Substitutions in a nanobody directed at a bacterial superoxide dismutase

A phenylalanine on a strand was the only aromatic residue at the site examined on this bacterial superoxide dismutase. Around it lay glycine-containing loops and a helical stretch bearing leucines and charged residues.

Target sequence: MKILAYDNFKPGVTLDDLRPYLRDEVSNVWRLWKAGIVRENYARADVGGVIIVFELDSVEQAMRYTDDFPLSKAGLLEWHFIAFDAPLPLEFLFDPSVDIAKPWDRTAA

Starting nanobody (VHH) sequence: QLQLVESGGGLVQAGGSMRLSCAASRNIASDEVGWHRQAPGKQRELVAKIFNYNTNYADSVKGRFTISRDNTKNTVYLQMNSLKVEDTAVYYCAATDMTTLETYWGQGTQVTVSS

A model of the two together, with the target as the first chain:
């Protein structure tokens, strides 16, 4: 199962608050990437922060990994999680029994 | 390498308002960005800074100045209201890169508040 995780810095956090932890934070992501636990890691373009894609069995597992990050242990981050799966299978394009243009309302969040 | 360009300075009457802009040559969403000012014969002082959603202000400008950013335009703003003669200074934009911890400075823009 894939879990999208992204962080926000807590109110009042400054760059100087982060300095002591930044190297260890990056090192921890690297170790999890080598272990196949982190599949993808990106910097956010909207605010300071990261996007992580985990390969895990549950959001609870992802929360345990993010809770162990140096910045999380220092109380400087909030984490948010979205579990996700593959969308509608593309084989519907080739199945003549399925009208792919016919709506079956997929607008709910 | 980051380049910062300030604009929006000029002459304004006391009690008036002015908005400064700082355009960055790259995405600055991860940077700590701020405004500093330097009056003639004085040391440069912090006016306001922003890191993500967290803002900090010098006591002398609280309630009158507002820092904000638009990361889609790589731009930081300083809205200055209820301007006073003592706000007269050259205003500098500064950004500190979170990864290298290097600080980059703009060239400055003059703000002159007349009585």
């Amino acid at each position: 199962m894939k879990i999208l995780a992204y962080d926000n810095f807590k109110p009042g956090v400054t760059l100087d608050d982060l300095r002591p932890y930044l190297r260890d934070e990056v090192s921890n992501v690297w170790r999890l990437w080598k272990a196949g636990i982190v599949r993808e890691n990106y910097a956010r373009a909207d605010v300071g922060g990261v996007i992580i894609v985990f390969e895990l069995d549950s959001v609870e597992q992802a929360m345990r990994y993010t809770d162990d990050f140096p910045l999380s242990k220092a109380g400087l981050l909030e984490w948010h999680f979205i579990a996700f799966d593959a969308p509608l299978p593309l084989e519907f394009l080739f199945d003549p029994s399925v009208d792919i243009a016919k709506p079956w309302d997929r607008t709910a969040a | 390498q980051l380049q910062l360009v300030e604009s929006g300075g000029g002459l304004v009457q006391a009690g008036g308002s002015m908005r400064l802009s700082c355009a960055a040559s790259r995405n600055i969403a991860s940077d700590e960005v701020g405004w500093h000012r330097q009056a003639p014969g004085k040391q440069r002082e912090l006016v306001a800074k922003i890191f993500n959603y967290n803002t900090n202000y010098a006591d002398s400008v609280k309630g009158r100045f507002t820092i904000s950013r638009d990361n889609t335009k790589n731009t930081v703003y300083l809205q200055m209201n209820s301007l006073k003669v003592e706000d007269t200074a050259v205003y500098y934009c500064a950004a500190t890169d979170m990864t290298t911890l290097e600080t980059y400075w703009g060239q400055g823009t003059q703000v002159t508040v007349s009585s």

All structures described here, and every gain, loss or absence of effect, were estimated by computation rather than measured. Residues were numbered sequentially along each chain, without an antibody numbering scheme. Each substitution was made in the working design, meaning the best nanobody up to that point, and was compared with it.

Design 1. N56I replaced an asparagine in CDR2, whose contacts were unknown because the starting nanobody could not be placed reliably on the target. The predicted effect on binding, judged against the working design, was neutral. Placement remained uncertain with the hydrophobic side chain, and the starting sequence was kept.

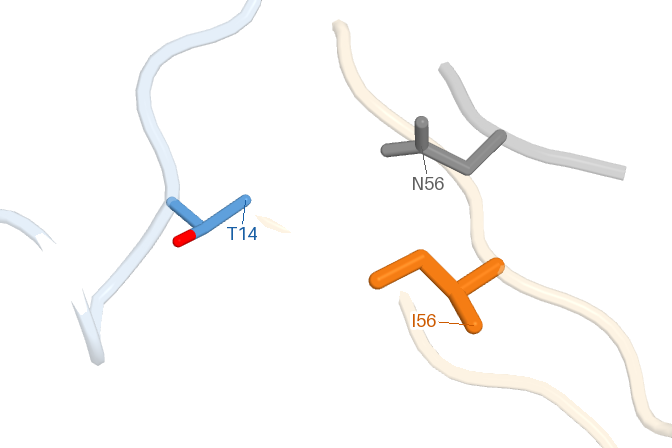
N56I is shown near target T14, with the old side chain in gray, the new one in orange and the target residue in blue. Here and below, any dashes link polar atoms that lie close in one sampled model; the text follows the consensus of the predictions, so the two can differ.

Design 2. N56Q lengthened the same side chain while preserving its amide. Here the substitution kept predicted binding steady. Again no dependable pose emerged, and N56 was retained.

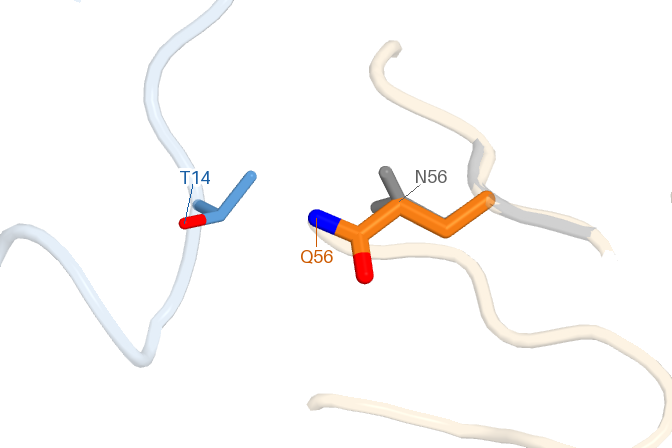
N56Q is shown near target T14, with the old binder superimposed on the new pose.

Design 3. S30D put a negative charge in place of a CDR1 serine with no assignable contacts. Modelled binding by the variant trailed that of the working design. Neither complex was defined well enough to explain the loss, and the aspartate was discarded.

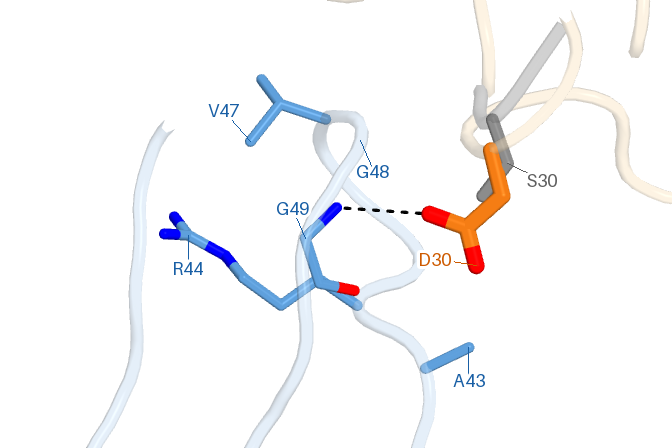
S30D is shown with target A43, R44 and V47 to G49.

Design 4. S30G removed the side chain of that serine altogether. According to the prediction, it probably made no difference to binding. The pose stayed unresolved, and the serine remained, although its hydroxyl appeared to contribute little.

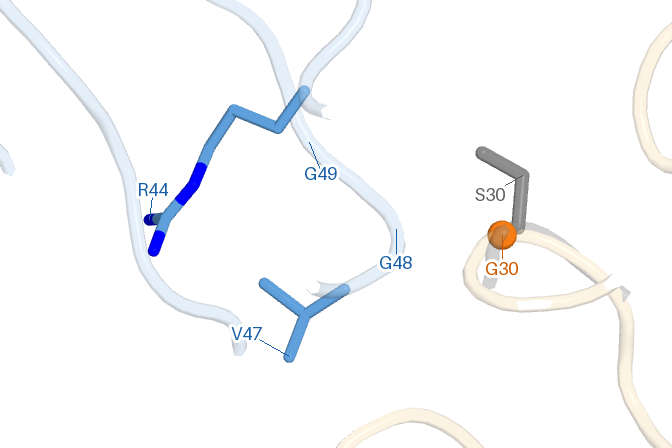
S30G is shown with target R44 and V47 to G49.

Design 5. S30Q exchanged the same serine for a longer, uncharged amide. The computed effect on binding was an improvement, and the variant became the working design. The nanobody now adopted a well-defined pose, in which Q30 rested against target A43 and G48 and hydrogen-bonded to the backbone of R44, V47 and G49. Glutamine can both donate and accept hydrogen bonds, and it plausibly reached main-chain groups that serine, glycine and aspartate could not.

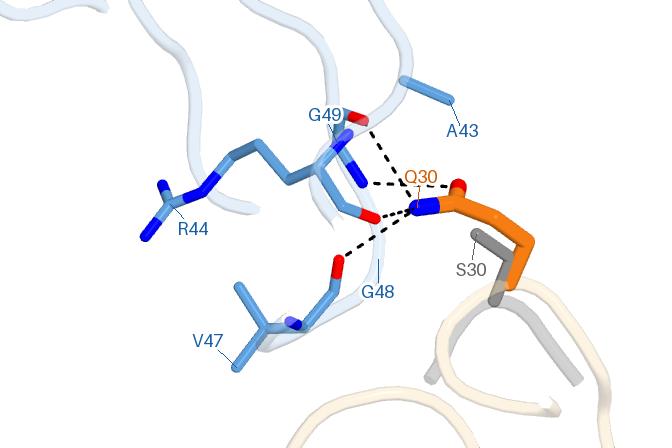
S30Q is shown with target A43, R44 and V47 to G49.

Design 6. F51Q replaced a CDR2 phenylalanine that lay against target F9, T14, L15 and L18. Here the substitution lowered predicted binding sharply and was rejected. The pose became uncertain, perhaps because a polar amide was a poor partner for this largely hydrophobic patch.

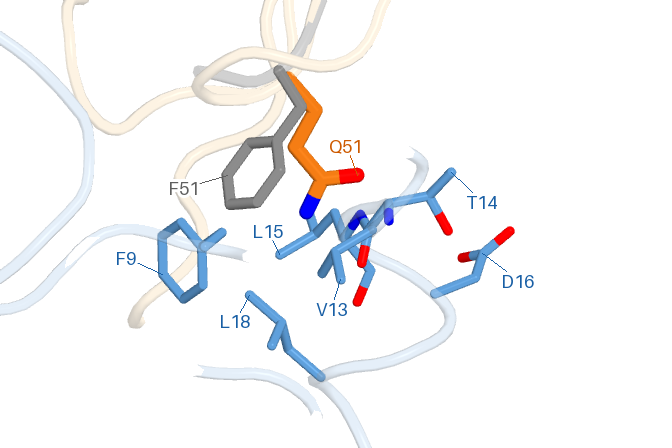
F51Q is overlaid on the earlier pose, beside target F9, T14, L15 and L18.

Design 7. F51P put proline in place of the same ring on the target's F9 patch. Modelled binding by the variant fell far behind that of the working design, which was kept. No reliable complex was obtained. Proline is nonpolar, but it has little reach and constrains the backbone, so it may have left the patch uncovered or distorted CDR2.

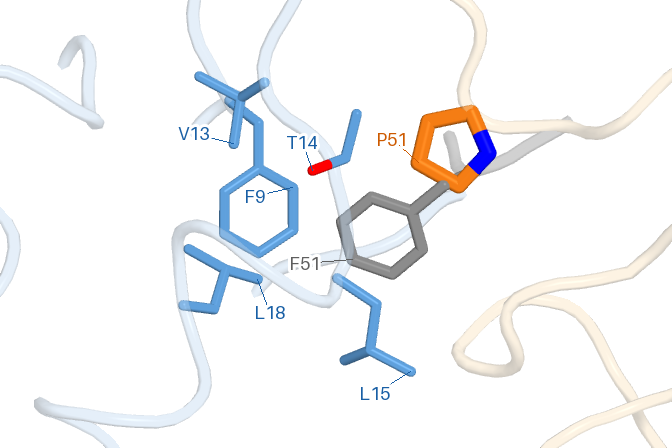
F51P is overlaid on the earlier pose, beside target F9, T14, L15 and L18.

Design 8. F51K introduced lysine where the phenylalanine met that same patch. The prediction was that it greatly impaired binding, and it was not adopted. The nanobody could no longer be placed with confidence, possibly reflecting the cost of burying a charge against target F9 and the leucines.

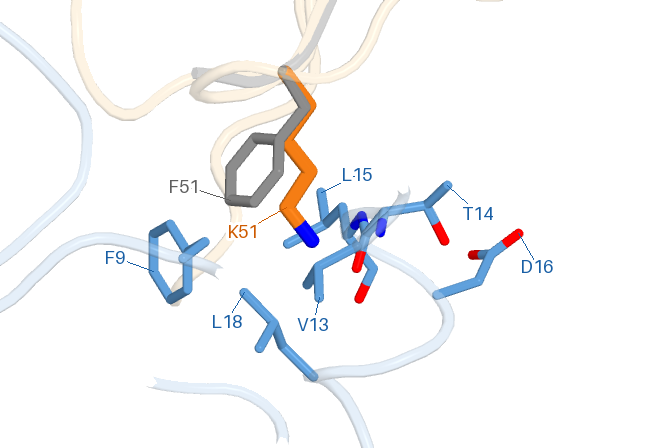
F51K is overlaid on the earlier pose, beside target F9, L15, D16 and L18.

Design 9. T103E altered a CDR3 threonine that made no persistent contact with the target. Its predicted effect on binding was neutral. The glutamate found no partner either, which likely explained why the charge was tolerated, and T103 was kept.

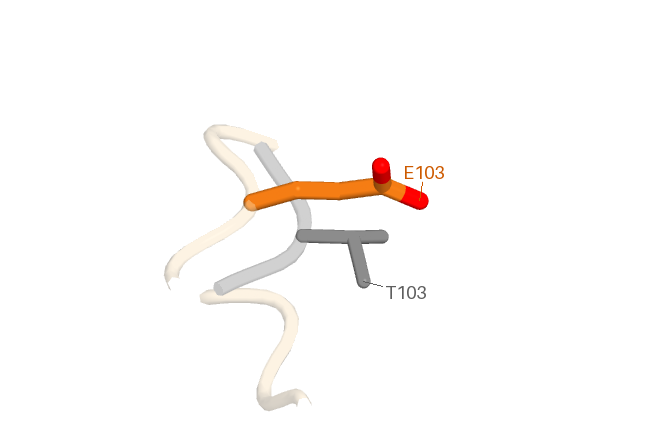
T103E is shown with no target residue near enough to draw.

Design 10. Q30K replaced the glutamine that touched target A43 and G48 and bonded to the backbone of R44, V47 and G49. Here the substitution lowered computed binding, so Q30 stayed. The pose lost its definition. Lysine is long but charged, and its side chain cannot accept hydrogen bonds, which suggested that the neutral amide mattered as well as reach.

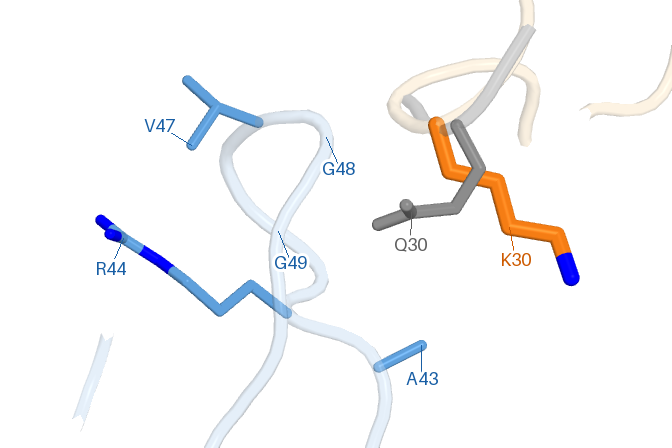
Q30K is shown with target A43, R44 and V47 to G49.

Design 11. N27E changed a CDR1 asparagine that hydrogen-bonded to the backbone of target A45. Predicted binding by the variant trailed that of the working design, and N27 was retained. No trustworthy pose remained. The longer glutamate, whose side chain lacks a donor, may have broken that bond or brought a like charge toward target D46.

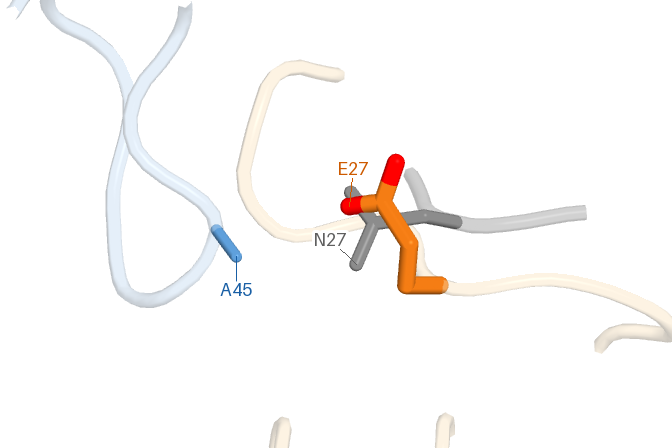
N27E is shown with target A45.

Design 12. E32W placed tryptophan at a CDR1 position where glutamate leaned on target L15. It was predicted to impair binding severely and was dropped. The complex became ill-defined, perhaps because the rigid indole could not fit where the slender glutamate had, despite its hydrophobic neighbor.

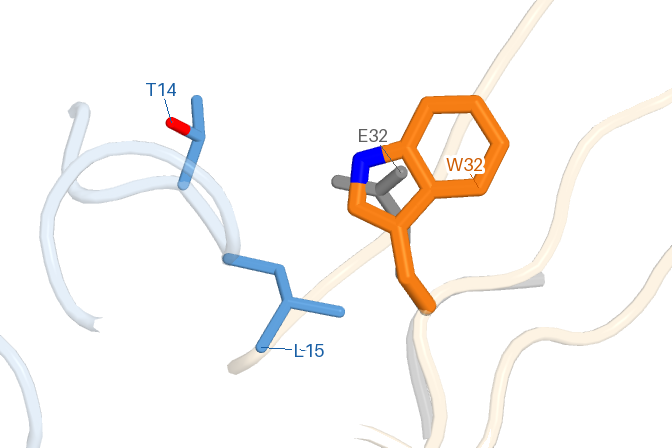
E32W is overlaid on the earlier pose, beside target T14 and L15.

Design 13. F51L exchanged the ring contacting target F9, T14, L15 and L18 for a smaller aliphatic side chain. The modelled effect on binding was a large improvement, and the variant became the working design. L51 touched only F9 and T14, but nanobody E32 gained a hydrogen bond to the backbone of target L15, nanobody K49 a salt bridge with target D16, and nanobody N52 a hydrogen bond to target N8. Unlike glutamine, proline or lysine, leucine presumably preserved the hydrophobic packing, while its smaller bulk relative to phenylalanine let neighboring polar groups approach.

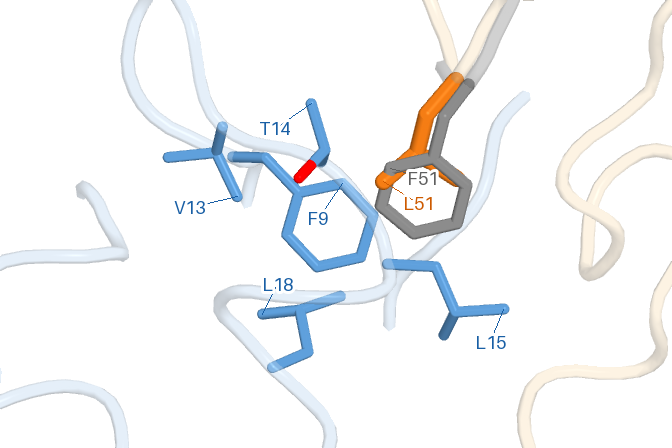
F51L is shown with target F9, V13, T14, L15 and L18.

Design 14. T99I replaced a CDR3 threonine that had no lasting contact with the target. Here the substitution lowered predicted binding and was not carried forward. The isoleucine made no stable contact either, so the interface offered no explanation.

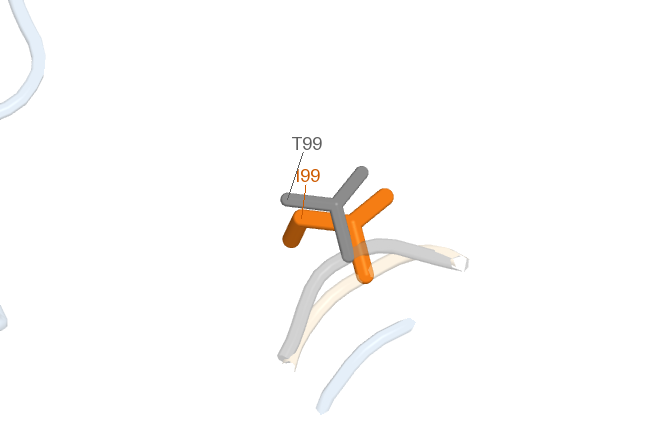
T99I is shown with no target residue near enough to draw.

Design 15. D31F put an aromatic ring in place of a CDR1 aspartate that lacked a regular partner on the target. Computed binding by the variant surpassed that of the working design, which it replaced. F31 did not engage the target consistently, but M98 in CDR3 now reached target G48. The benefit may have come indirectly from a shift in the loops or from removal of the charge; the contacts did not settle this.

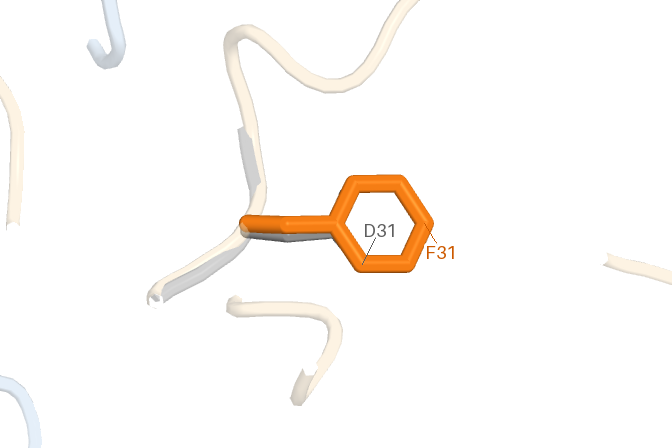
D31F is shown with no target residue near enough to draw.

Design 16. Y53I changed a CDR2 tyrosine that sat against target V47. By the prediction, it probably made no difference to binding, and Y53 was kept. I53 had no persistent target contact, and the hydrogen bond from nanobody N52 to target N8 disappeared, suggesting that neither interaction was essential.

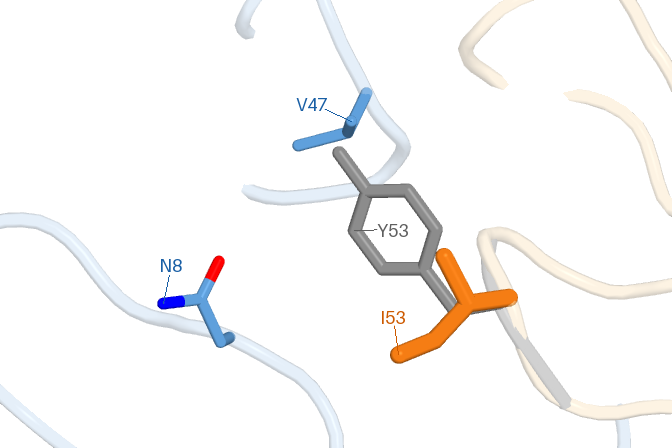
Y53I is shown with target N8 and V47.

Design 17. N54F replaced a CDR2 asparagine that hydrogen-bonded to the backbone of target K10, G12 and V13 and nestled against P11 and G12. The predicted effect on binding was a large reduction, and N54 was retained. The variant had no dependable pose. A phenyl ring cannot supply those hydrogen bonds and was probably too bulky for this loop.

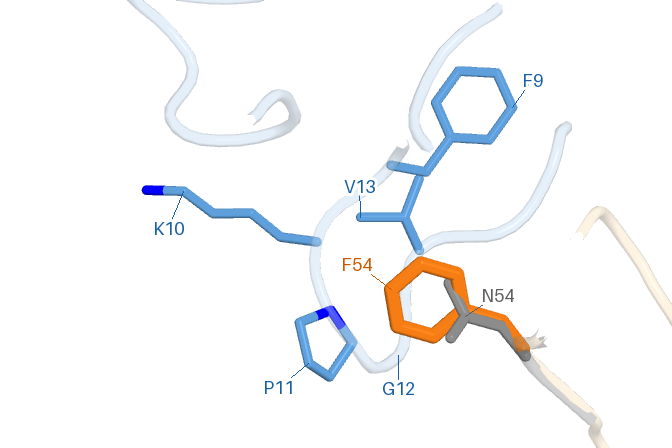
N54F is overlaid on the earlier pose, beside target F9 to V13.

The best nanobody overall was design 15, carrying S30Q/D31F/F51L. Its interface was modelled with confidence, and its predicted binding far exceeded that of the starting sequence.

Final sequence: QLQLVESGGGLVQAGGSMRLSCAASRNIAQFEVGWHRQAPGKQRELVAKILNYNTNYADSVKGRFTISRDNTKNTVYLQMNSLKVEDTAVYYCAATDMTTLETYWGQGTQVTVSS

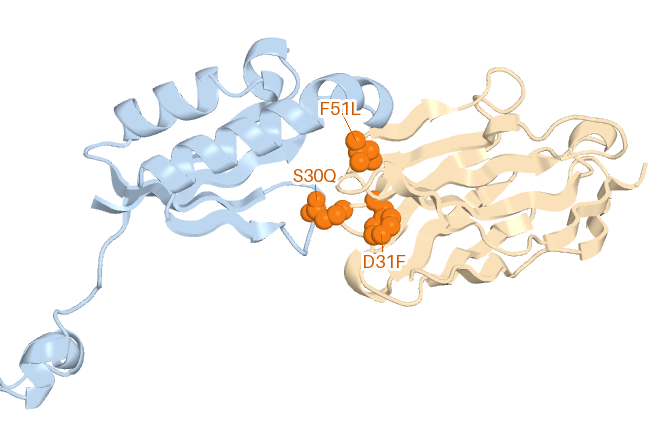
The final complex is shown with the target in pale blue, the nanobody in pale orange and the S30Q/D31F/F51L side chains as orange spheres.

Taken together, the predictions favored a binder that covered the hydrophobic patch around target F9 and L15 and offered neutral amides to the backbone of the adjoining loops. Nanobody position 51 called for a moderately sized hydrophobic side chain, with leucine preferred to phenylalanine. Among the binder's amides, Q30 and N27 served the target segment from R44 to G49, and N54 served that from K10 to V13. Nanobody E32 met target L15, and phenylalanine was preferred to aspartate at position 31, apparently indirectly. The salt bridge from nanobody K49 to target D16 and the CDR3 packing by T96, M98 and L101 also formed part of the interface, but were not tested by substitution. The predictions argued against glutamine, lysine or proline at binder position 51, charged residues at 30, glutamate at 27, large aromatics at 32 or 54, and isoleucine at 99.